# Nanobody variants against the phosphocarrier protein HPr

Target, the phosphocarrier protein HPr from Eubacteriales: MTVRLQDPEGLHVRNAARIFAAAGDLNAKIRLCLGEKTARADHILELMAMEARAGDFIEIQACGEDAEQAVKTIAQILQK

Starting nanobody, numbered sequentially along the chain: QVQLQESGGGLVQAGGSLRLSCAASGSTFRIWERGWYRQAPGKEREFVAAINGGGSISYADSVKGRFTISRDNAKNTVYLQMNSLKPEDTAVYYCAVVEIGDDVGLYWGQGTQVTVSS

Co-folded model of the target and the binder:
């Protein structure tokens, strides 16, 4: 699933931490992709390294028991 | 507040090894994740490696198999063992930590130069 990052400040440590916290509540392995950059949702420093900005399109990949819920939840964090 | 001090950089021949250290001081109680970034001249800063409080470790593809991240919680220190170094590894290496608690914070070191000669 690919979504547009709508936070006007882009991906920053506060929303990266929300992504991490949401991922921890789910039985899924979650990755975010921006072009060729890939970040694991369970590593905030990887999320920050993508340097995603407002308007960037981010692909959400998840696998595991909660994969569908994980994609939906992470998409909502990115689209706020 | 968290202060970070990197050490262990320098000049090394290709194929050689270096070990970087990053000591954290100050209010380190809530540090959750520690890691390393690097930035070569004229390039964007890139992720190198991270280790978090759950023990999860991640590496950039370009360094997998050659670099090893580890930590010593008693010394509030994270390490990066760099083996089989290549000229492409030449960069300023930055220590970074994420604090999670009532607030969320990101802290950086001043960087240490690593130069790999052919």
């Amino acid at each position: 699933m690919t979504v547009r990052l709508q936070d006007p400040e882009g991906l920053h440590v506060r929303n990266a931490a929300r992504i991490f916290a949401a991922a921890g509540d789910l039985n899924a392995k979650i990755r975010l992709c921006l072009g060729e950059k890939t970040a694991r949702a369970d590593h905030i420093l990887e999320l920050m390294a993508m340097e995603a900005r407002a308007g960037d399109f981010i692909e959400i990949q998840a696998c595991g028991e909660d994969a569908e819920q994980a994609v939906k939840t992470i998409a909502q964090i990115l689209q706020k | 507040q968290v202060q970070l001090q990197e050490s262990g950089g320098g000049l090394v021949q290709a194929g050689g090894s270096l070990r970087l250290s990053c000591a954290a001081s100050g209010s380190t109680f809530r540090i959750w994740e520690r890691g390393w970034y690097r930035q070569a001249p004229g390039k964007e800063r890139e992720f190198v490696a991270a280790i978090n409080g759950g023990g999860s470790i991640s590496y950039a593809d370009s360094v997998k198999g050659r670099f090893t991240i580890s930590r010593d919680n008693a010394k509030n220190t994270v390490y990066l063992q760099m083996n089989s170094l290549k000229p492409e590894d030449t960069a300023v290496y930055y220590c970074a930590v994420v604090e999670i608690g009532d607030d969320v914070g990101l802290y950086w070191g001043q960087g240490t130069q690593v130069t790999v000669s052919s």

All structures and effects described here were computed, and none was measured.

## 1. E33S and R34Y

E33S and R34Y changed adjacent CDR1 residues. E33 had lain against target H43 and L45, hydrogen bonding to H43 and to the backbone of I44 and L45, while R34 only grazed L45. Predicted affinity fell. The nanobody adopted a different pose, with S33 against target F20 and A21 and Y34 making no lasting contact. Losing the glutamate's hydrogen bonds may have released the original pose, although the two substitutions were not separated.

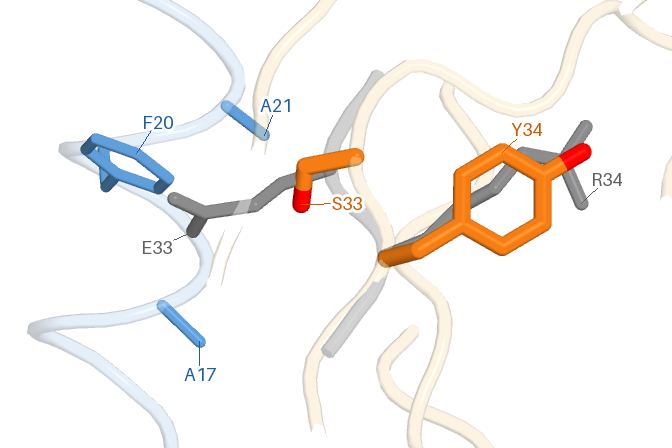
E33S and R34Y with target A17, F20 and A21, the parent laid onto the variant's pose (old side chains gray, new ones orange, target residues blue). Each close-up shows one of several predicted models, with close polar atoms joined by dashes; a bond that most other predictions lack is treated as absent in the text.

## 2. S56G

S56G removed a CDR2 side chain from a residue that had rested against target H43 and hydrogen bonded to it and to R40. The variant had lower predicted affinity than the parent. G56 only brushed H43 and made neither bond, suggesting that the small serine hydroxyl suited this polar patch.

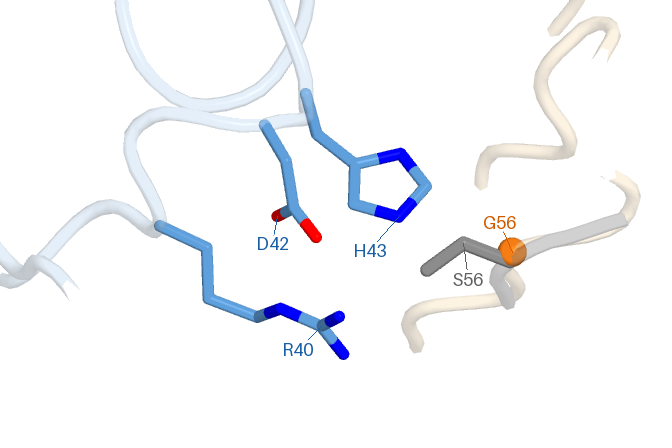
S56G beside target R40, D42 and H43.

## 3. E33Y and N52H

E33Y replaced the glutamate bonded to target H43, I44 and L45. N52H replaced a CDR2 asparagine that had touched H43 and hydrogen bonded to the backbone of target D42. Predicted affinity fell sharply, and no reliable binding pose emerged. Two rings may have been too bulky for this closely fitted region, but the share of each is unknown.

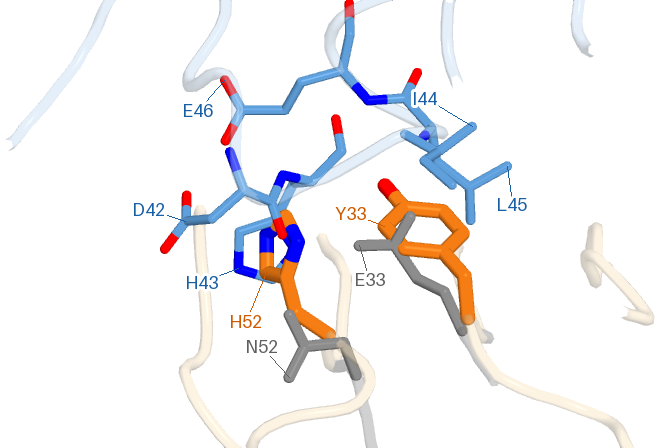
E33Y and N52H laid onto the parent's pose, with target D42, H43, I44, L45 and E46.

## 4. E33D and S58A

E33D shortened the acid beside target H43, I44 and L45. S58A removed the hydroxyl of a CDR2 serine that had contacted target R40 and H43 and hydrogen bonded to E46. Together they lowered predicted affinity.

D33 kept the backbone bonds but lost the hydrogen bond to H43, and A58 touched only H43. Binder I100 also left target F20. New contacts elsewhere, including a bond from binder S56 to target D42 and a salt bridge from binder D103 to target R14, apparently did not compensate. Either lost hydrogen bond could have contributed to the fall.

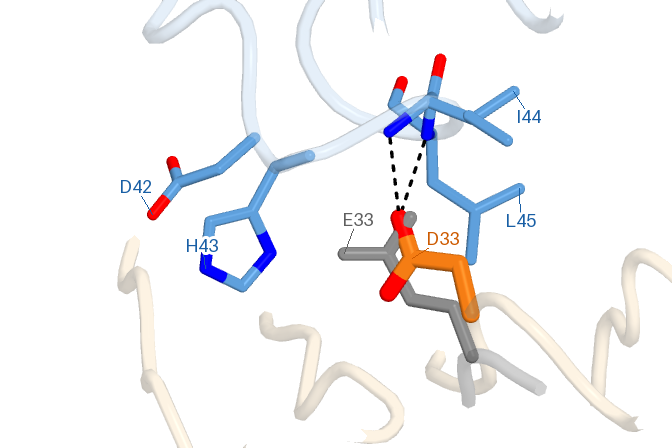
E33D beside target D42, H43, I44 and L45.

## 5. W32L

W32L put a smaller hydrophobic residue in CDR1, where the tryptophan had leaned on target F20. Predicted affinity rose, and this variant became the parent. L32 settled against target I44 instead, and binder I100 lost its contact with F20. Leucine may have fitted the nonpolar surface around I44 more easily than the broad indole ring.

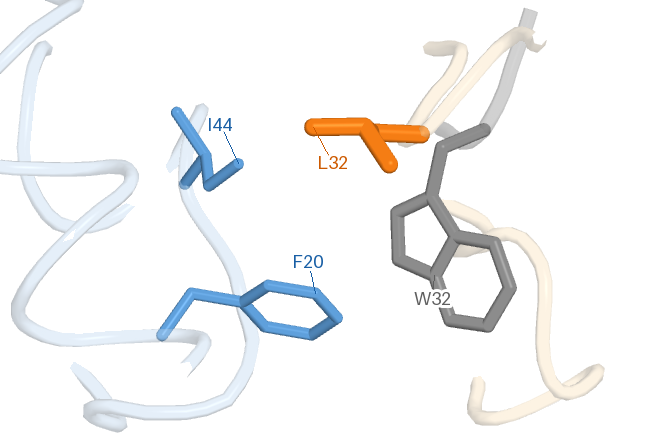
W32L with target F20 and I44.

## 6. I57E and G105D

I57E and G105D introduced acids at the margins of the interface. I57 in CDR2 had skimmed target R40 and H43, and G105 in CDR3 had skimmed V13. Predicted affinity was essentially unchanged, so the parent was retained. Both new residues remained peripheral, and binder V104 lost contact with target R14. Neither acid formed a salt bridge, which may explain why the added charge brought nothing.

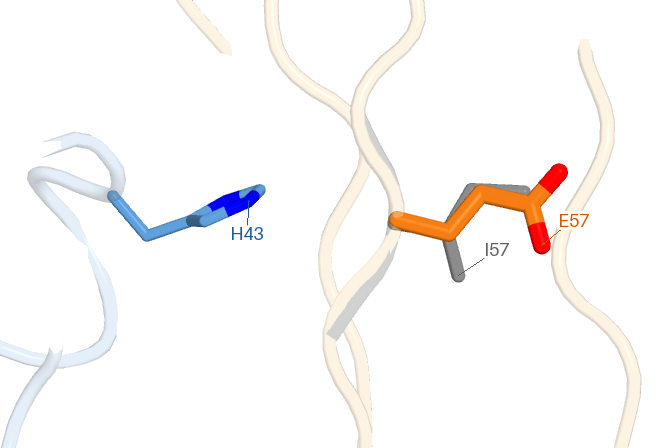
I57E beside target H43.

## 7. G35R

G35R placed a long, charged side chain at the end of CDR1, where glycine had lightly touched target L45. A large fall in predicted affinity followed, and the complex could not be modelled with confidence. Target L45 was already enclosed by binder Y37, F47, A50, A96 and V98, so arginine probably found neither room nor a partner for its charge.

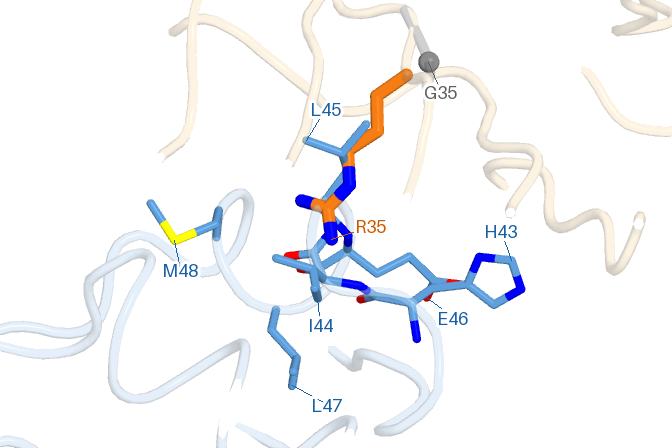
G35R laid onto the parent's pose, with target H43, I44, L45, E46, L47 and M48.

## 8. R34S and G54R

R34S shortened a CDR1 residue that had only grazed target L45, and G54R added a side chain at a CDR2 position with no persistent target contact. The pair raised predicted affinity and was carried into the new parent.

S34 stayed marginal, whereas R54 lay against target F20, as did binder L32 and N52. Arginine can cover an aromatic ring with its aliphatic stem or flat guanidinium group. Better burial of F20 is therefore a plausible cause, although a benefit from removing R34 cannot be excluded.

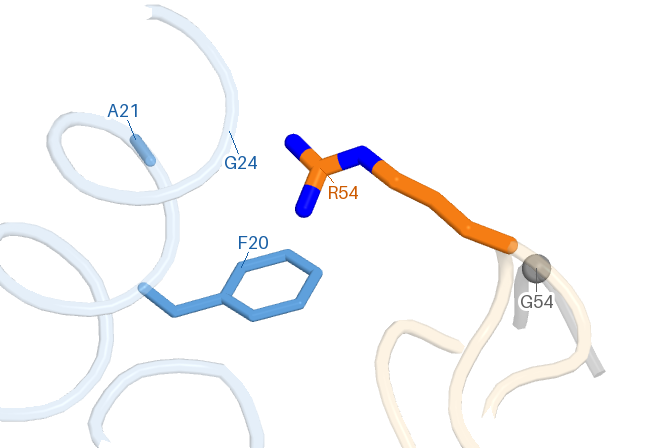
G54R with target F20, A21 and G24.

## 9. V104Y

V104Y enlarged a CDR3 residue that had sat against V13, R14 and A17 on a target helix. Predicted affinity dropped. Y104 touched the same three residues, while binder L32 lost target F20 and binder R45 gained a salt bridge to target E51. These contacts gave no clear explanation, though the larger ring may have disturbed a fit that suited valine.

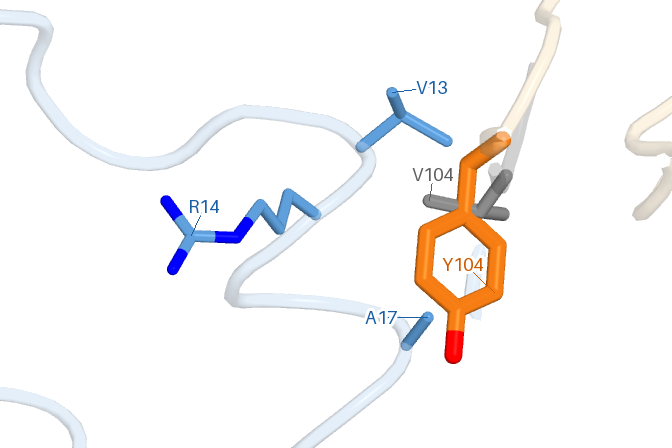
V104Y against target V13, R14 and A17.

## 10. E99V

E99V removed a charge from a CDR3 position that had made no stable contact with the target. Predicted affinity stayed about level, and the parent was kept. V99 also lay clear of the target, which probably accounts for the tolerance. Binder L32 lost its contact with target F20 at no evident cost.

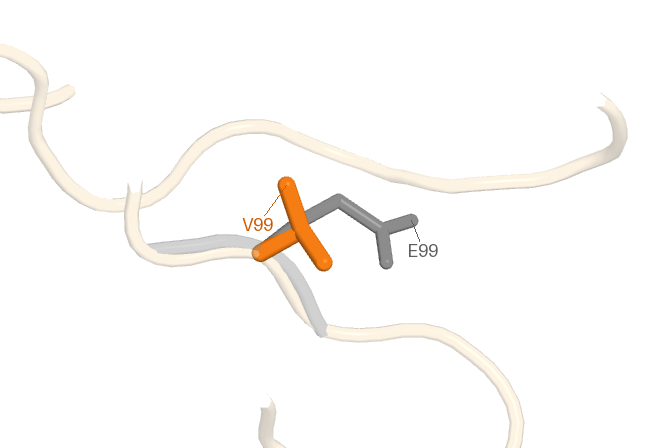
E99V, with no target residue close enough to be drawn.

## 11. E33N

E33N substituted a shorter, neutral amide for the glutamate that had contacted target H43 and L45 and bonded to H43 and the I44 and L45 backbone. Predicted affinity fell steeply.

The pose shifted, leaving N33 against target A21. Binder L32 lost target F20 and I44, and binder A50 lost target L45. This single substitution isolated the importance of E33. Because aspartate had preserved the backbone bonds while serine and asparagine had not, a carboxylate probably held the pose by accepting hydrogen bonds from the target's backbone NH groups.

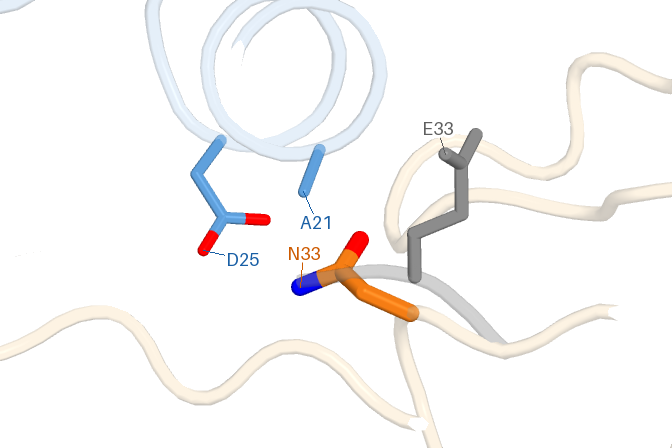
E33N with target A21 and D25, the parent laid onto the variant's pose.

## 12. G101S

G101S added a small polar side chain to a CDR3 glycine that had no regular contact with the target. No appreciable change in predicted affinity resulted, and the substitution was not retained. S101 made no regular contact either, and the loop apparently did not need glycine here.

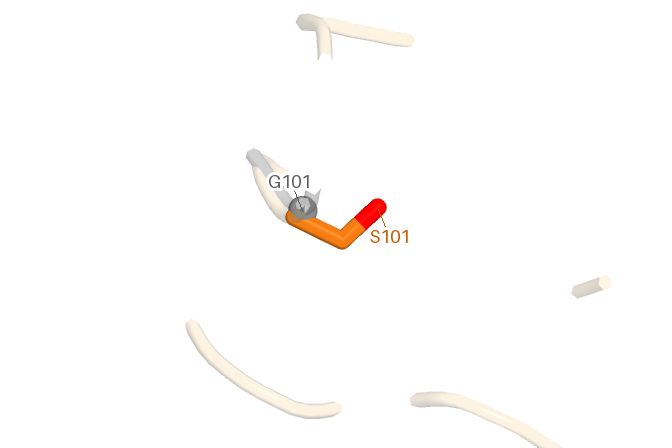
G101S, with no target residue within drawing range.

## 13. S34R and G105A

S34R restored the starting arginine where serine had brushed target L45, and G105A added a methyl group to a glycine that had brushed V13. Predicted affinity was far below that of the parent.

The nanobody bound in a different pose, with neither new residue steadily touching the target. R34 had been compatible with the original pose in earlier designs, and position 105 had tolerated aspartate alongside I57E. The contacts thus left the fall unexplained, and it may have depended on the combination or on the presence of binder R54.

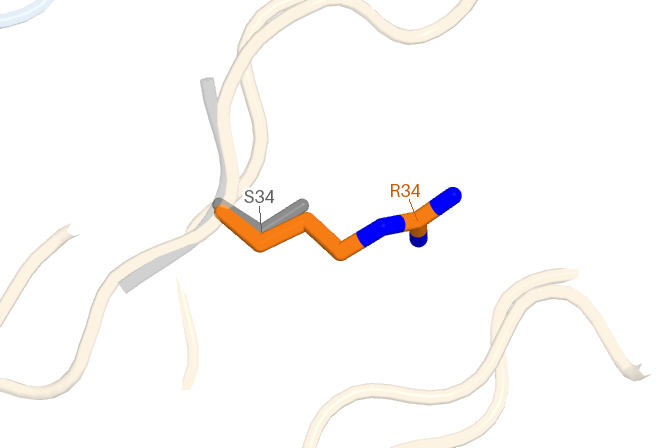
S34R with the parent laid onto the variant's pose and no target residue near enough to be drawn.

## 14. S56T and L106P

S56T added a methyl group to the serine bonded to target R40 and H43, while L106P replaced a CDR3 leucine in contact with V13. This variant suffered a large fall in predicted affinity.

T56 touched H43 but made neither hydrogen bond, and P106 contacted target M48 instead of V13. Binder V104 lost target V13, R14 and A17, although binder D103 gained a salt bridge to R14. Proline may have reshaped CDR3 while threonine disrupted the polar patch, but their effects could not be separated.

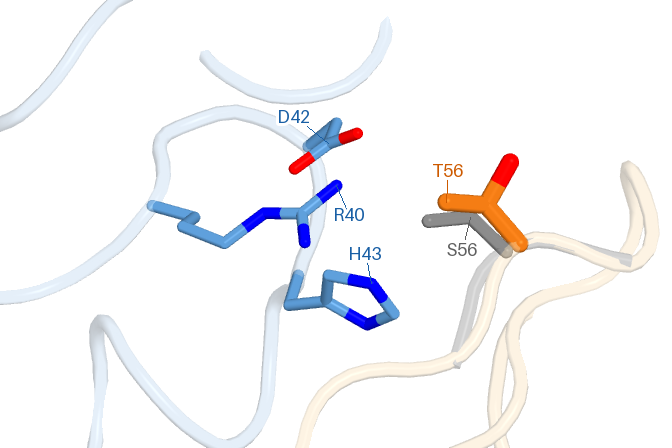
S56T beside target R40, D42 and H43.

## 15. G53I and E99V

G53I in CDR2 was combined with E99V in CDR3, and neither original residue had been in steady contact with the target. Predicted affinity rose, making this variant the parent.

I53 rested on target F20, while V99 remained away from the interface. Binder D103 formed a salt bridge with target R14, and binder L32 lost F20. Since E99V alone had been neutral in the same parent, the gain most likely came from G53I, whose branched hydrocarbon side chain could help bury the F20 ring.

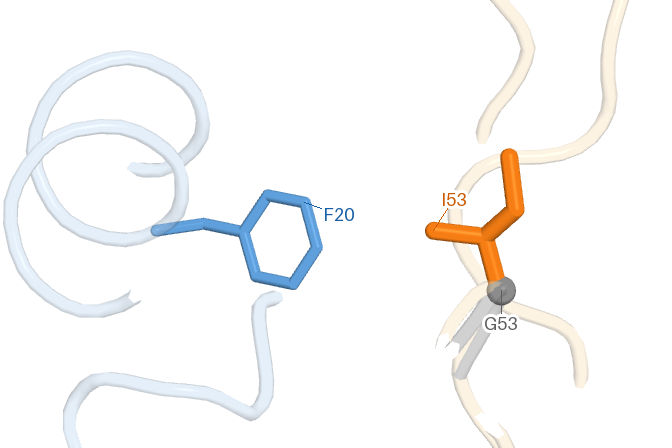
G53I with target F20.

## 16. T28S and I100L

T28S in CDR1 and I100L in CDR3 were conservative substitutions at positions that lacked lasting target contacts in the parent. Predicted affinity held roughly steady, and neither was adopted. S28 and L100 also stayed off the target. Position 100 had touched target F20 in the starting design but appeared to contribute little in this background.

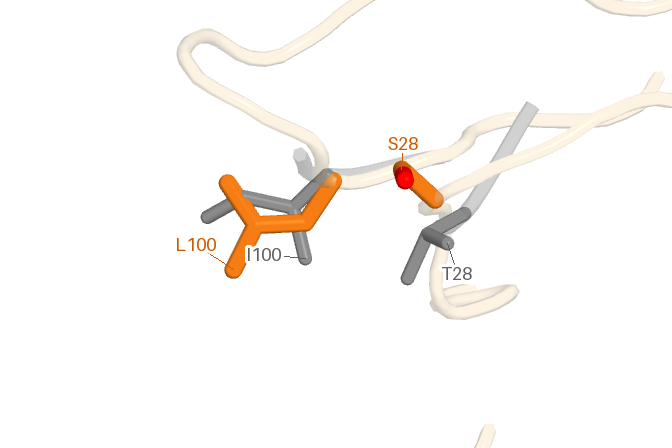
T28S and I100L, with no target residue close enough to be shown.

## 17. T28S and G101S

T28S was next paired with G101S, again at two positions without sustained target contact. The variant matched the parent closely in predicted affinity and did not replace it. Neither serine engaged the target, consistent with the earlier neutral results involving these substitutions.

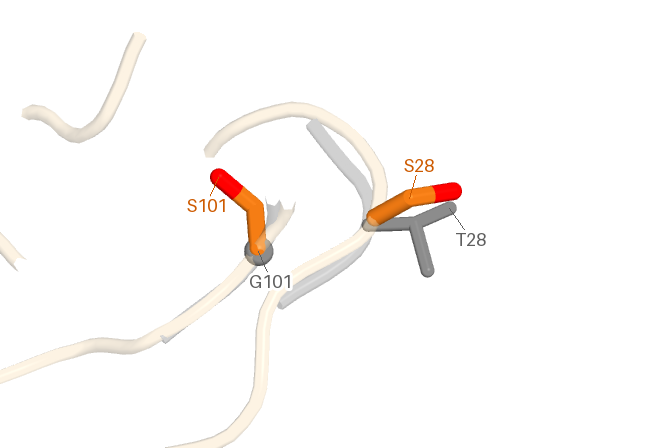
T28S and G101S, with no target residue near enough to appear.

## The resulting design

The best design was variant 15, which carried W32L, R34S, G53I, G54R and E99V. Its predicted affinity was far above that of the starting nanobody, and its interface was modelled with confidence.

Final sequence: QVQLQESGGGLVQAGGSLRLSCAASGSTFRILESGWYRQAPGKEREFVAAINIRGSISYADSVKGRFTISRDNAKNTVYLQMNSLKPEDTAVYYCAVVVIGDDVGLYWGQGTQVTVSS

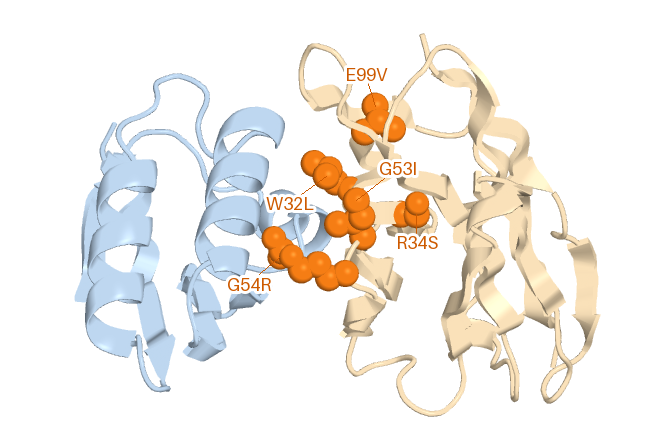
The whole final complex, with the target pale blue, the binder pale orange and the side chains that differ from the start as orange spheres.

## What the predictions favored against HPr

The predictions favored a binder that enclosed target L45 with aromatic and small nonpolar residues, here Y37, F47, A50, A96 and V98, and left glycine at position 35. Binder E33 anchored this site through target H43 and the backbone of I44 and L45, and every variant that replaced it lost predicted affinity. Beside it, small polar residues were preferred: binder N52 for the backbone of target D42, S56 for R40 and H43, and S58 for E46.

The gains came around target F20 and I44, with leucine at binder position 32, isoleucine at 53 and arginine at 54, the last introduced together with S34. The target helix bearing V13, R14 and A17 was covered by aliphatic binder V104 and L106. Salt bridges from binder D103 to target R14 and from binder R45 to target E51 were present, but each also appeared in variants with lower predicted affinity.

The predictions argued against arginine at binder position 35, tyrosine at 104 and loss of the serine at 56. They also disfavored the pairs S34R with G105A and S56T with L106P. The substitutions tried at positions 28, 57, 99, 100 and 101 made little difference, so the most promising approach was to preserve the hydrogen bonds around target H43 while covering more of F20.